# Redesigning a nanobody against a thioredoxin-like fold protein

A loop methionine marked the site on the target, a thioredoxin-like fold domain-containing protein from Vibrionaceae, and the starting nanobody met it with framework, CDR2 and CDR3 residues. All structures and effects described here were computed, and binding was never measured.

Target sequence: MNKKISLLCVGLACLGALIGADQYNRYQTRIEAGKPFIPIEGKHYQVISKSEEVNALLTKLGVKEGETFEIMSYTCPACKSMEPMLDFFEAKGVPIQKFQIGMDTLPLAEAEYFVKEKSASNLNAFRKEMFIKMLSSAPAHEKITFAKQIPLEYGLSLDDLAAFDVKATTYKQLTLALADKLQVTHTPTIYVAGQYELIQKNHDSFEQFSKTFEHALNLGKPASVPEAEQK

Starting nanobody: EVQLVESGGGLVQPGGSLRLSCAASGRTYSSSGSGWFRQAPGKGRELVASILWSGGSTYYPDSVEGRFTISRDNAKRMVYLQMNSLRAEDTAVYYCAAEGRDPDDGLKFYWGQGTQVTVSS

Co-folded model of the target and the binder:
């Protein structure tokens, strides 16, 4: 080939290589975006080691074997943001226990314990109001007042609150002991099927996190699927 | 990052007193809560005192109420535990704890390394 054709081919080949590299990169990006997300143990979730002490604490707190639970706080905005996903799984029949913790949250744990004991059917409505009030801009002393008043809206009396002070204190101490034994460093922390701690920070989106939740639920199911379904 | 360092532990006779101190260093300390926990040999950690919310409300379990007093000095970033009328069953490692807000709007918990308190005649 003559030199003019060779120079043109080199120019076109370089442009074609740049276009091809760009198209290749876009193709690789589409492949990665289209891949099913598969949660990775040690990255997206981890298996907790449940000692006899952890199991005893869970039993005292009313958590059934294999039941999912969350360590949370009503003063935690990320905990409120988690609620729609948890509501979705609860609506699908996944019971989720929730435990309020924190040094400044004892009146909140007392209020929640009393609603659980006396007005369990109102527990979800109570929690929604608690998130609204505790995440408001109200001063701290008003939030303490709200924590004492909200249970009264759900059929508890001041005498009821006074009569359960010891049990509410015990409930708070059991919750804190559980969080200590599980080495909880932040809220929210979710333990799916009682043994799979989700690692939210290692997810790229809330959609991925929801898929990890569902994946961990499946890992926690007994091997009861009939052999016929495999066929 | 917040670091908590306890001091003031030691050996004391029954009926004696000790004052534990907790120094917080690092980033701005959240006002959401501070507390003291203890862990006796072979037992889990238990809360023995907390300061609830920025209003300074305190909480104590029955086992220490009337004997232990928690206080804060926000200007010095200090939390204190005054322990009076000490009993042998108060022997434990005592841990300072604090709550902060993380960038993801969660609550983050911080623990000190612990300081030993031994009540023995």

Numbering is sequential along each chain, without an antibody scheme. The binder's Phe37, Ser50 and Glu99 contacted that methionine, Met103, while CDR3 also reached the target around Cys76 and Thr187. Each step modified the best design so far, called the parent sequence.

## Step 1: Positions 51, 105 and 109

Ile51 to Met, Asp105 to Leu and Phe109 to Tyr were together expected to reduce affinity greatly. Ile51 had made no lasting contact, but Asp105 had rested on target Pro77, and Phe109 on target Ile101 and Thr185 through Thr187. The variant could not be placed reliably, and no single replacement could be blamed.

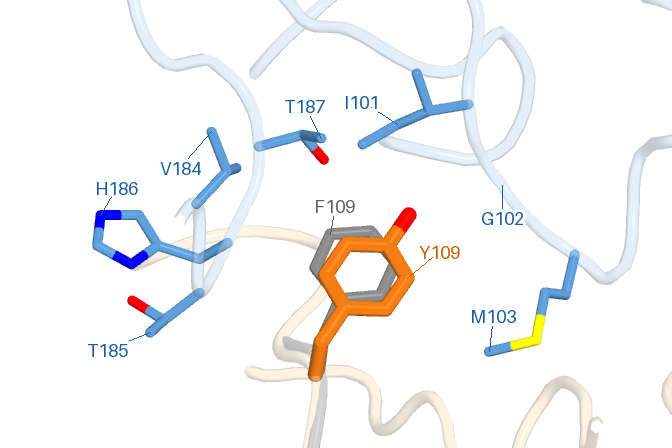
Phe109 to Tyr, with the old side chain gray, the new one orange and target residues, including Ile101 and His186, blue. In every panel, a dashed line is a polar contact in that particular model; the text goes by what most predictions agree on, which may be fewer bonds.

## Step 2: Position 107

For Leu107 to Asn, the predicted effect was negative. The leucine had lain against target Ser73 and Cys76 while its backbone hydrogen-bonded to target Thr187. No dependable complex emerged for the variant. Asparagine is similar in size but polar, so the position probably needed a hydrophobic side chain.

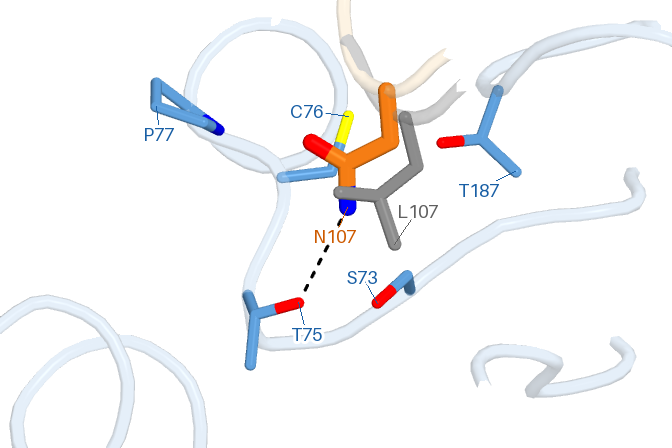
Leu107 to Asn beside target Ser73, Cys76 and Thr187.

## Step 3: Position 101

Arg101 to Glu was expected to reduce affinity sharply. The arginine had leaned on target Pro77, whereas the variant's placement was uncertain. No salt bridge to the target had been present, so losing the long side chain may have mattered as much as reversing the charge.

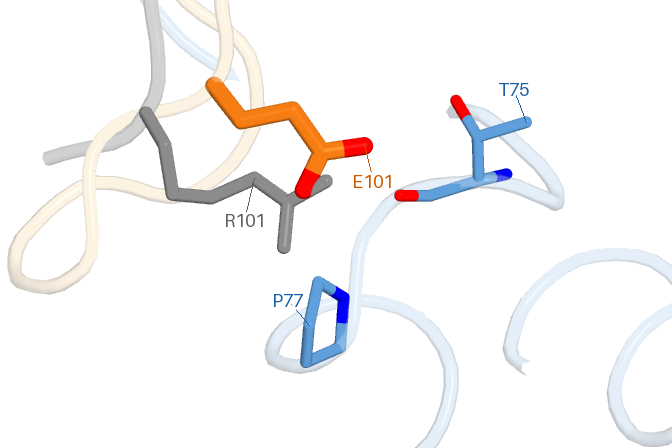
Arg101 to Glu near target Thr75 and Pro77.

## Step 4: Positions 52, 98 and 101

Leu52 to Ile, Ala98 to Tyr and Arg101 to Tyr had a strongly negative predicted effect. In the parent sequence, Leu52 contacted target Asp104, Ala98 grazed target Met103 and Arg101 met target Pro77. The tyrosines may have crowded CDR3, but without a trustworthy model the cause remained open.

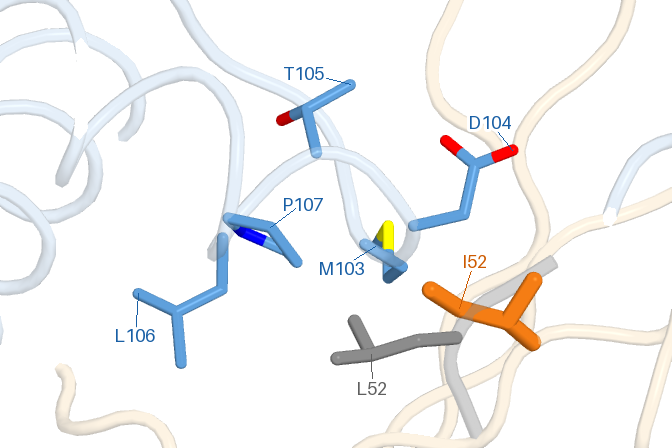
Leu52 to Ile, overlaid on the parent pose, with target Met103 through Pro107.

## Step 5: Position 33

Gly33 to Phe, in CDR1, was expected to reduce affinity markedly. The glycine had only brushed target Met103, and the variant found no well-defined position on the target. There may have been too little room for a ring, or the loop may have relied on glycine's flexibility.

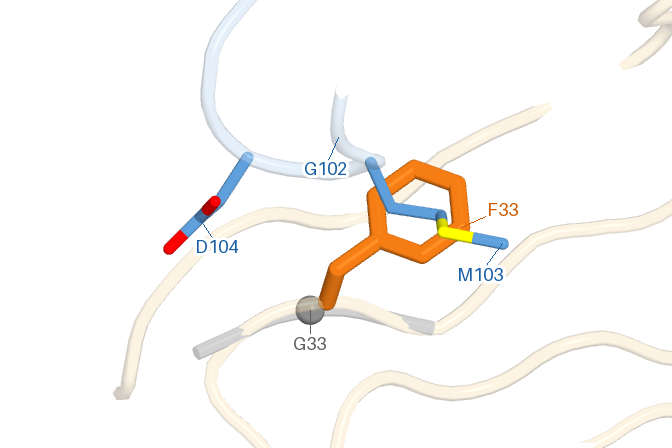
Gly33 to Phe, overlaid on the parent pose, with target Gly102, Met103 and Asp104.

## Step 6: Position 106

Gly106 to Phe, in CDR3, was expected to enhance affinity. The glycine had scarcely reached the target, whereas the ring lay against target Ala78, His186, Pro188, Gln200 and Lys201. Covering this surface apparently outweighed the loss of a hydrogen bond from the binder's Leu107 backbone to target Thr187. Phe106 entered the parent sequence.

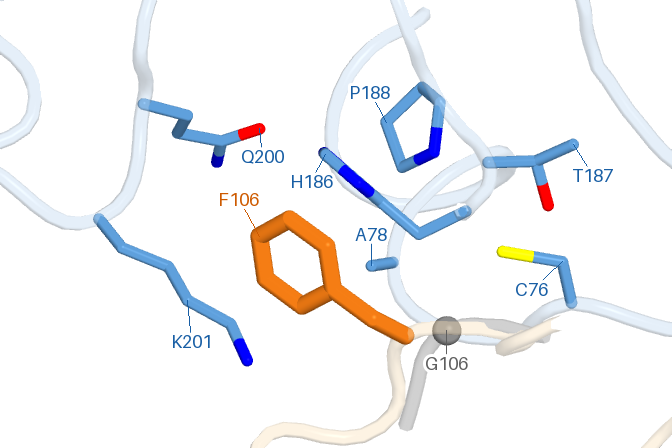
Gly106 to Phe among target Ala78, His186, Pro188, Gln200 and Lys201.

## Step 7: Position 107

Leu107 to Asn, now beside Phe106, had a large negative predicted effect. The leucine had still covered target Cys76 and paired its backbone with that of target Thr187. The variant gave no reliable complex, suggesting that the neighbouring ring could not compensate for the leucine.

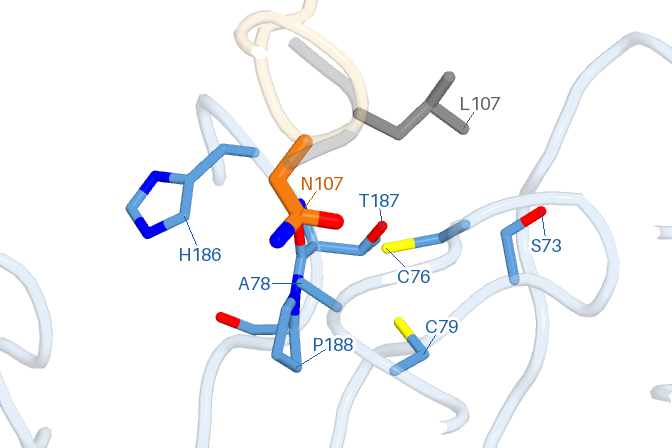
Leu107 to Asn, overlaid on the parent pose, with target Cys76, Cys79 and Thr187.

## Step 8: Position 108

Lys108 to Trp was expected to enhance affinity greatly. The lysine had sat near another positive charge, target Lys201. Tryptophan instead lay against that residue and target Thr185 and His186, plausibly exchanging repulsion for broad aromatic contact.

Elsewhere, binder Asp104 gained a salt bridge to target Lys201, while binder Arg45 lost its bridge to target Asp180. The binder's Phe109 traded packing against target Thr185 for target Gly102. Trp108 was carried forward.

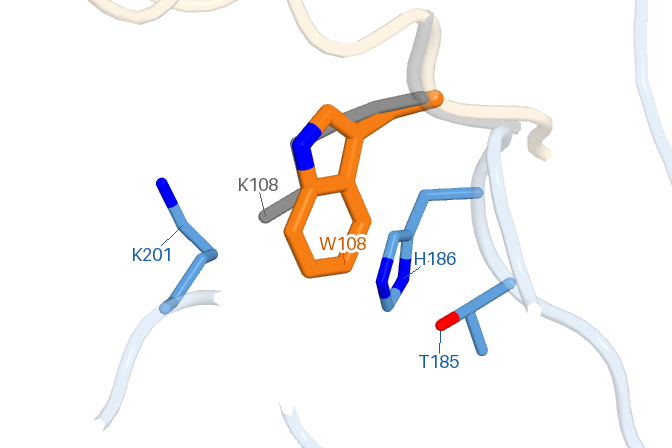
Lys108 to Trp beside target Thr185, His186 and Lys201.

## Step 9: Positions 35, 97 and 101

For Gly35 to Trp, Ala97 to Ile and Arg101 to Trp, the predicted effect was strongly negative. Gly35 had skimmed target Met103 and Ala97 had pressed against it, while Arg101 had touched target Pro77 and hydrogen-bonded to the backbone of target Thr75. Crowding around the methionine was plausible, but the variant's contacts were unresolved.

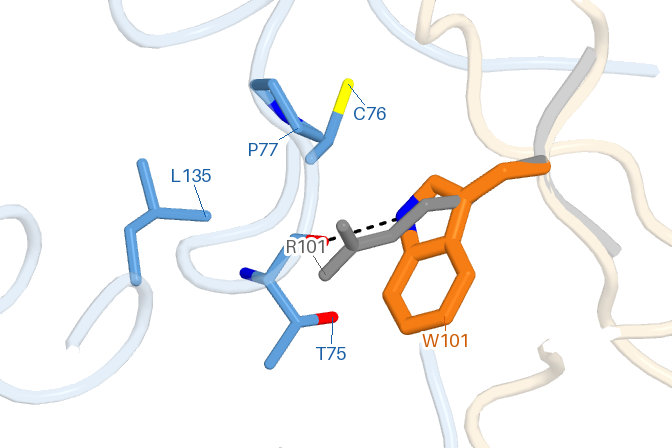
Arg101 to Trp near target Thr75, Cys76, Pro77 and Leu135.

## Step 10: Position 107

Leu107 to Asn, now between Phe106 and Trp108, was expected to reduce affinity substantially. The leucine's contacts with target Cys76 and Thr187 gave way to an uncertain arrangement. Even with aromatic neighbours on both sides, a polar amide seemed unsuitable here.

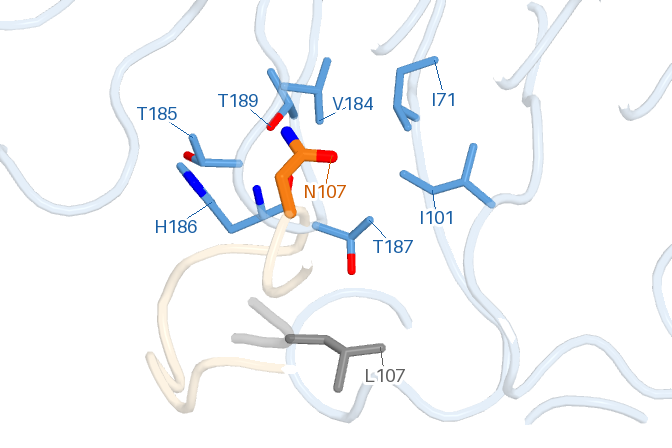
Leu107 to Asn, overlaid on the parent pose, with target Ile101, His186 and Thr187.

## Step 11: Positions 55, 57 and 109

For Gly55 to Asp, Ser57 to Thr and Phe109 to Ile, the predicted effect was positive. In CDR2, Gly55 had lacked a stable contact and Ser57 had only grazed the target. Now Asp55 hydrogen-bonded to the backbone of target Ala140, and Thr57, with its extra methyl group, rested on the same alanine.

Ile109 kept the packing against target Ile101 and the backbone bond to target Thr185, but gave up target Gly102, His186 and Thr187. All three replacements joined the parent sequence, although their separate contributions were unknown.

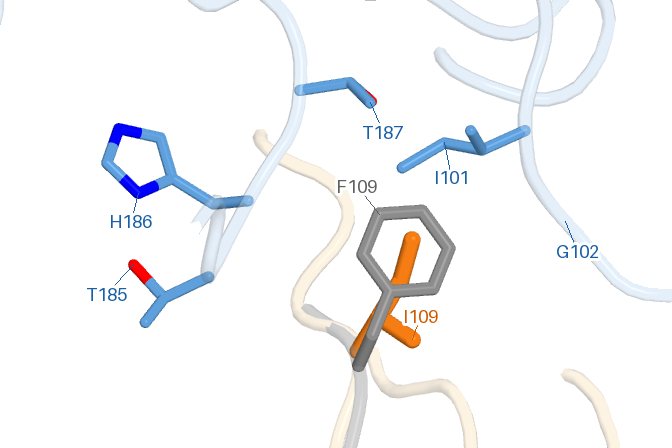
Phe109 to Ile beside target Ile101, Gly102 and Thr185 through Thr187.

## Step 12: Positions 33, 107 and 109

Gly33 to Glu, Leu107 to Asn and Ile109 to Phe were expected to reduce affinity severely. The binder shifted, with Glu33 meeting target Met103 and hydrogen-bonding to target Thr105, Asn107 moving to target His186, and Phe109 covering target Ile101 through Met103.

The backbone bonds to target Thr185 and Thr187 disappeared, and binder Phe37, Leu52 and Tyr59 parted from target Leu106, Asp104 and Pro107, respectively. The new contacts apparently could not repay those losses.

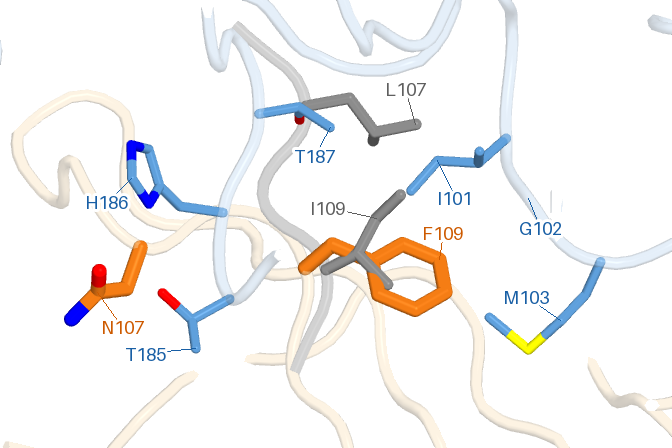
Leu107 to Asn and Ile109 to Phe, with the parent binder overlaid on the new pose, near target Ile101, Met103 and His186.

## Step 13: Positions 59, 105 and 107

Tyr59 to Ala, Asp105 to Ile and Leu107 to Asn had a large negative predicted effect. The original residues had contacted target Pro107, Pro77 and Cys76, respectively, and the variant could not be positioned with confidence. Asn107 alone might have explained the result, so the other replacements could not be judged.

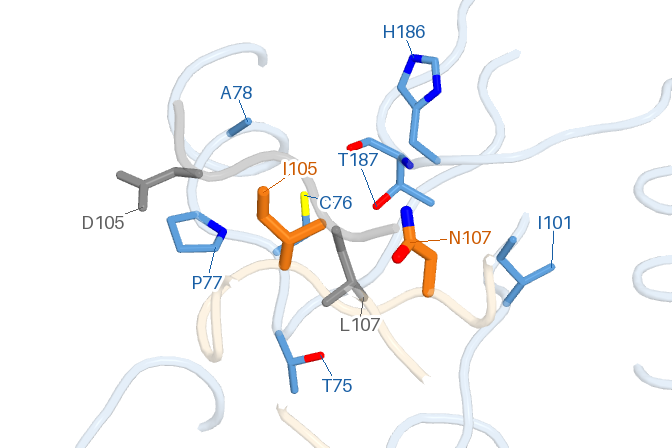
Leu107 to Asn and Asp105 to Ile, overlaid on the parent pose, with target Cys76, Pro77 and Thr187.

## Step 14: Position 106

Phe106 to Asp was expected to reduce affinity. Of the ring's target partners, aspartate retained only His186, and binder Asp102 and Asp104 lost their salt bridges to target Lys201. Despite that nearby positive charge, the position appeared to prefer a broad nonpolar surface to another carboxylate.

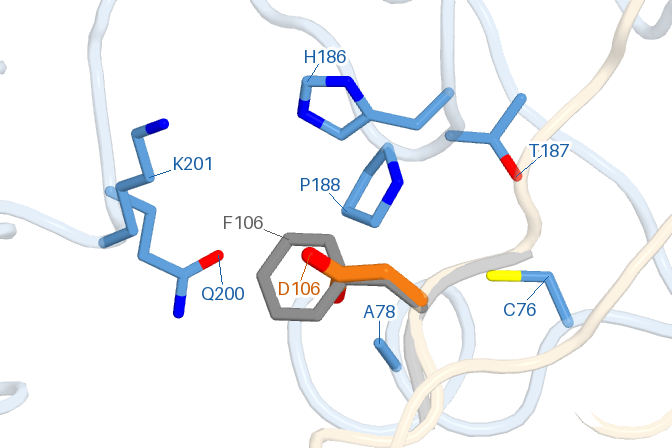
Phe106 to Asp among target Ala78, His186, Pro188 and Lys201.

## Step 15: Position 101

For Arg101 to Glu in the updated parent sequence, the predicted effect was strongly negative. Arginine had still rested on target Pro77, and the variant again yielded no credible complex. That contact alone hardly explained so large an effect.

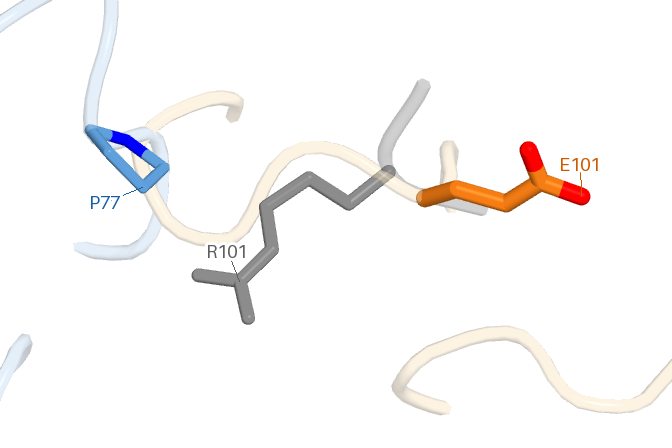
Arg101 to Glu, overlaid on the parent pose, with target Pro77.

## What the predictions favored

The best design came from step 11 and carried Gly55 to Asp, Ser57 to Thr, Gly106 to Phe, Lys108 to Trp and Phe109 to Ile. Together these were expected to enhance affinity greatly over the start, and the interface was modelled with confidence.

Final nanobody: EVQLVESGGGLVQPGGSLRLSCAASGRTYSSSGSGWFRQAPGKGRELVASILWSDGTTYYPDSVEGRFTISRDNAKRMVYLQMNSLRAEDTAVYYCAAEGRDPDDFLWIYWGQGTQVTVSS

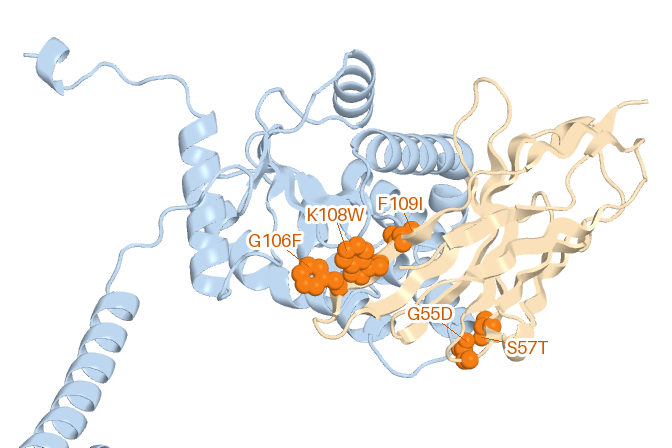
The final complex, with the target pale blue, the binder pale orange and side chains that differ from the start as orange spheres.

Above all, the predictions favored a hydrophobic CDR3 stretch: a ring at 106 against target His186 and Pro188, leucine at 107 on target Cys76, and tryptophan at 108 against target Lys201. Position 109 accommodated phenylalanine or isoleucine on target Ile101. Backbone hydrogen bonds to target Ala78, Thr185 and Thr187 aligned the loop, while binder Arg101 met target Pro77 and binder Asp102 and Asp104 paired with target Lys201.

Around target Met103, the favored binder kept Phe37, Ser50, Ala97 and Glu99. Its Asp55 and Thr57 extended the interface to target Ala140, though neither was tested alone.

The predictions argued against asparagine at binder position 107, glutamate at 101, aspartate at 106, lysine at 108 and phenylalanine at 33. Added bulk at 35, 97 and 98 was also suspect, but appeared only alongside other replacements.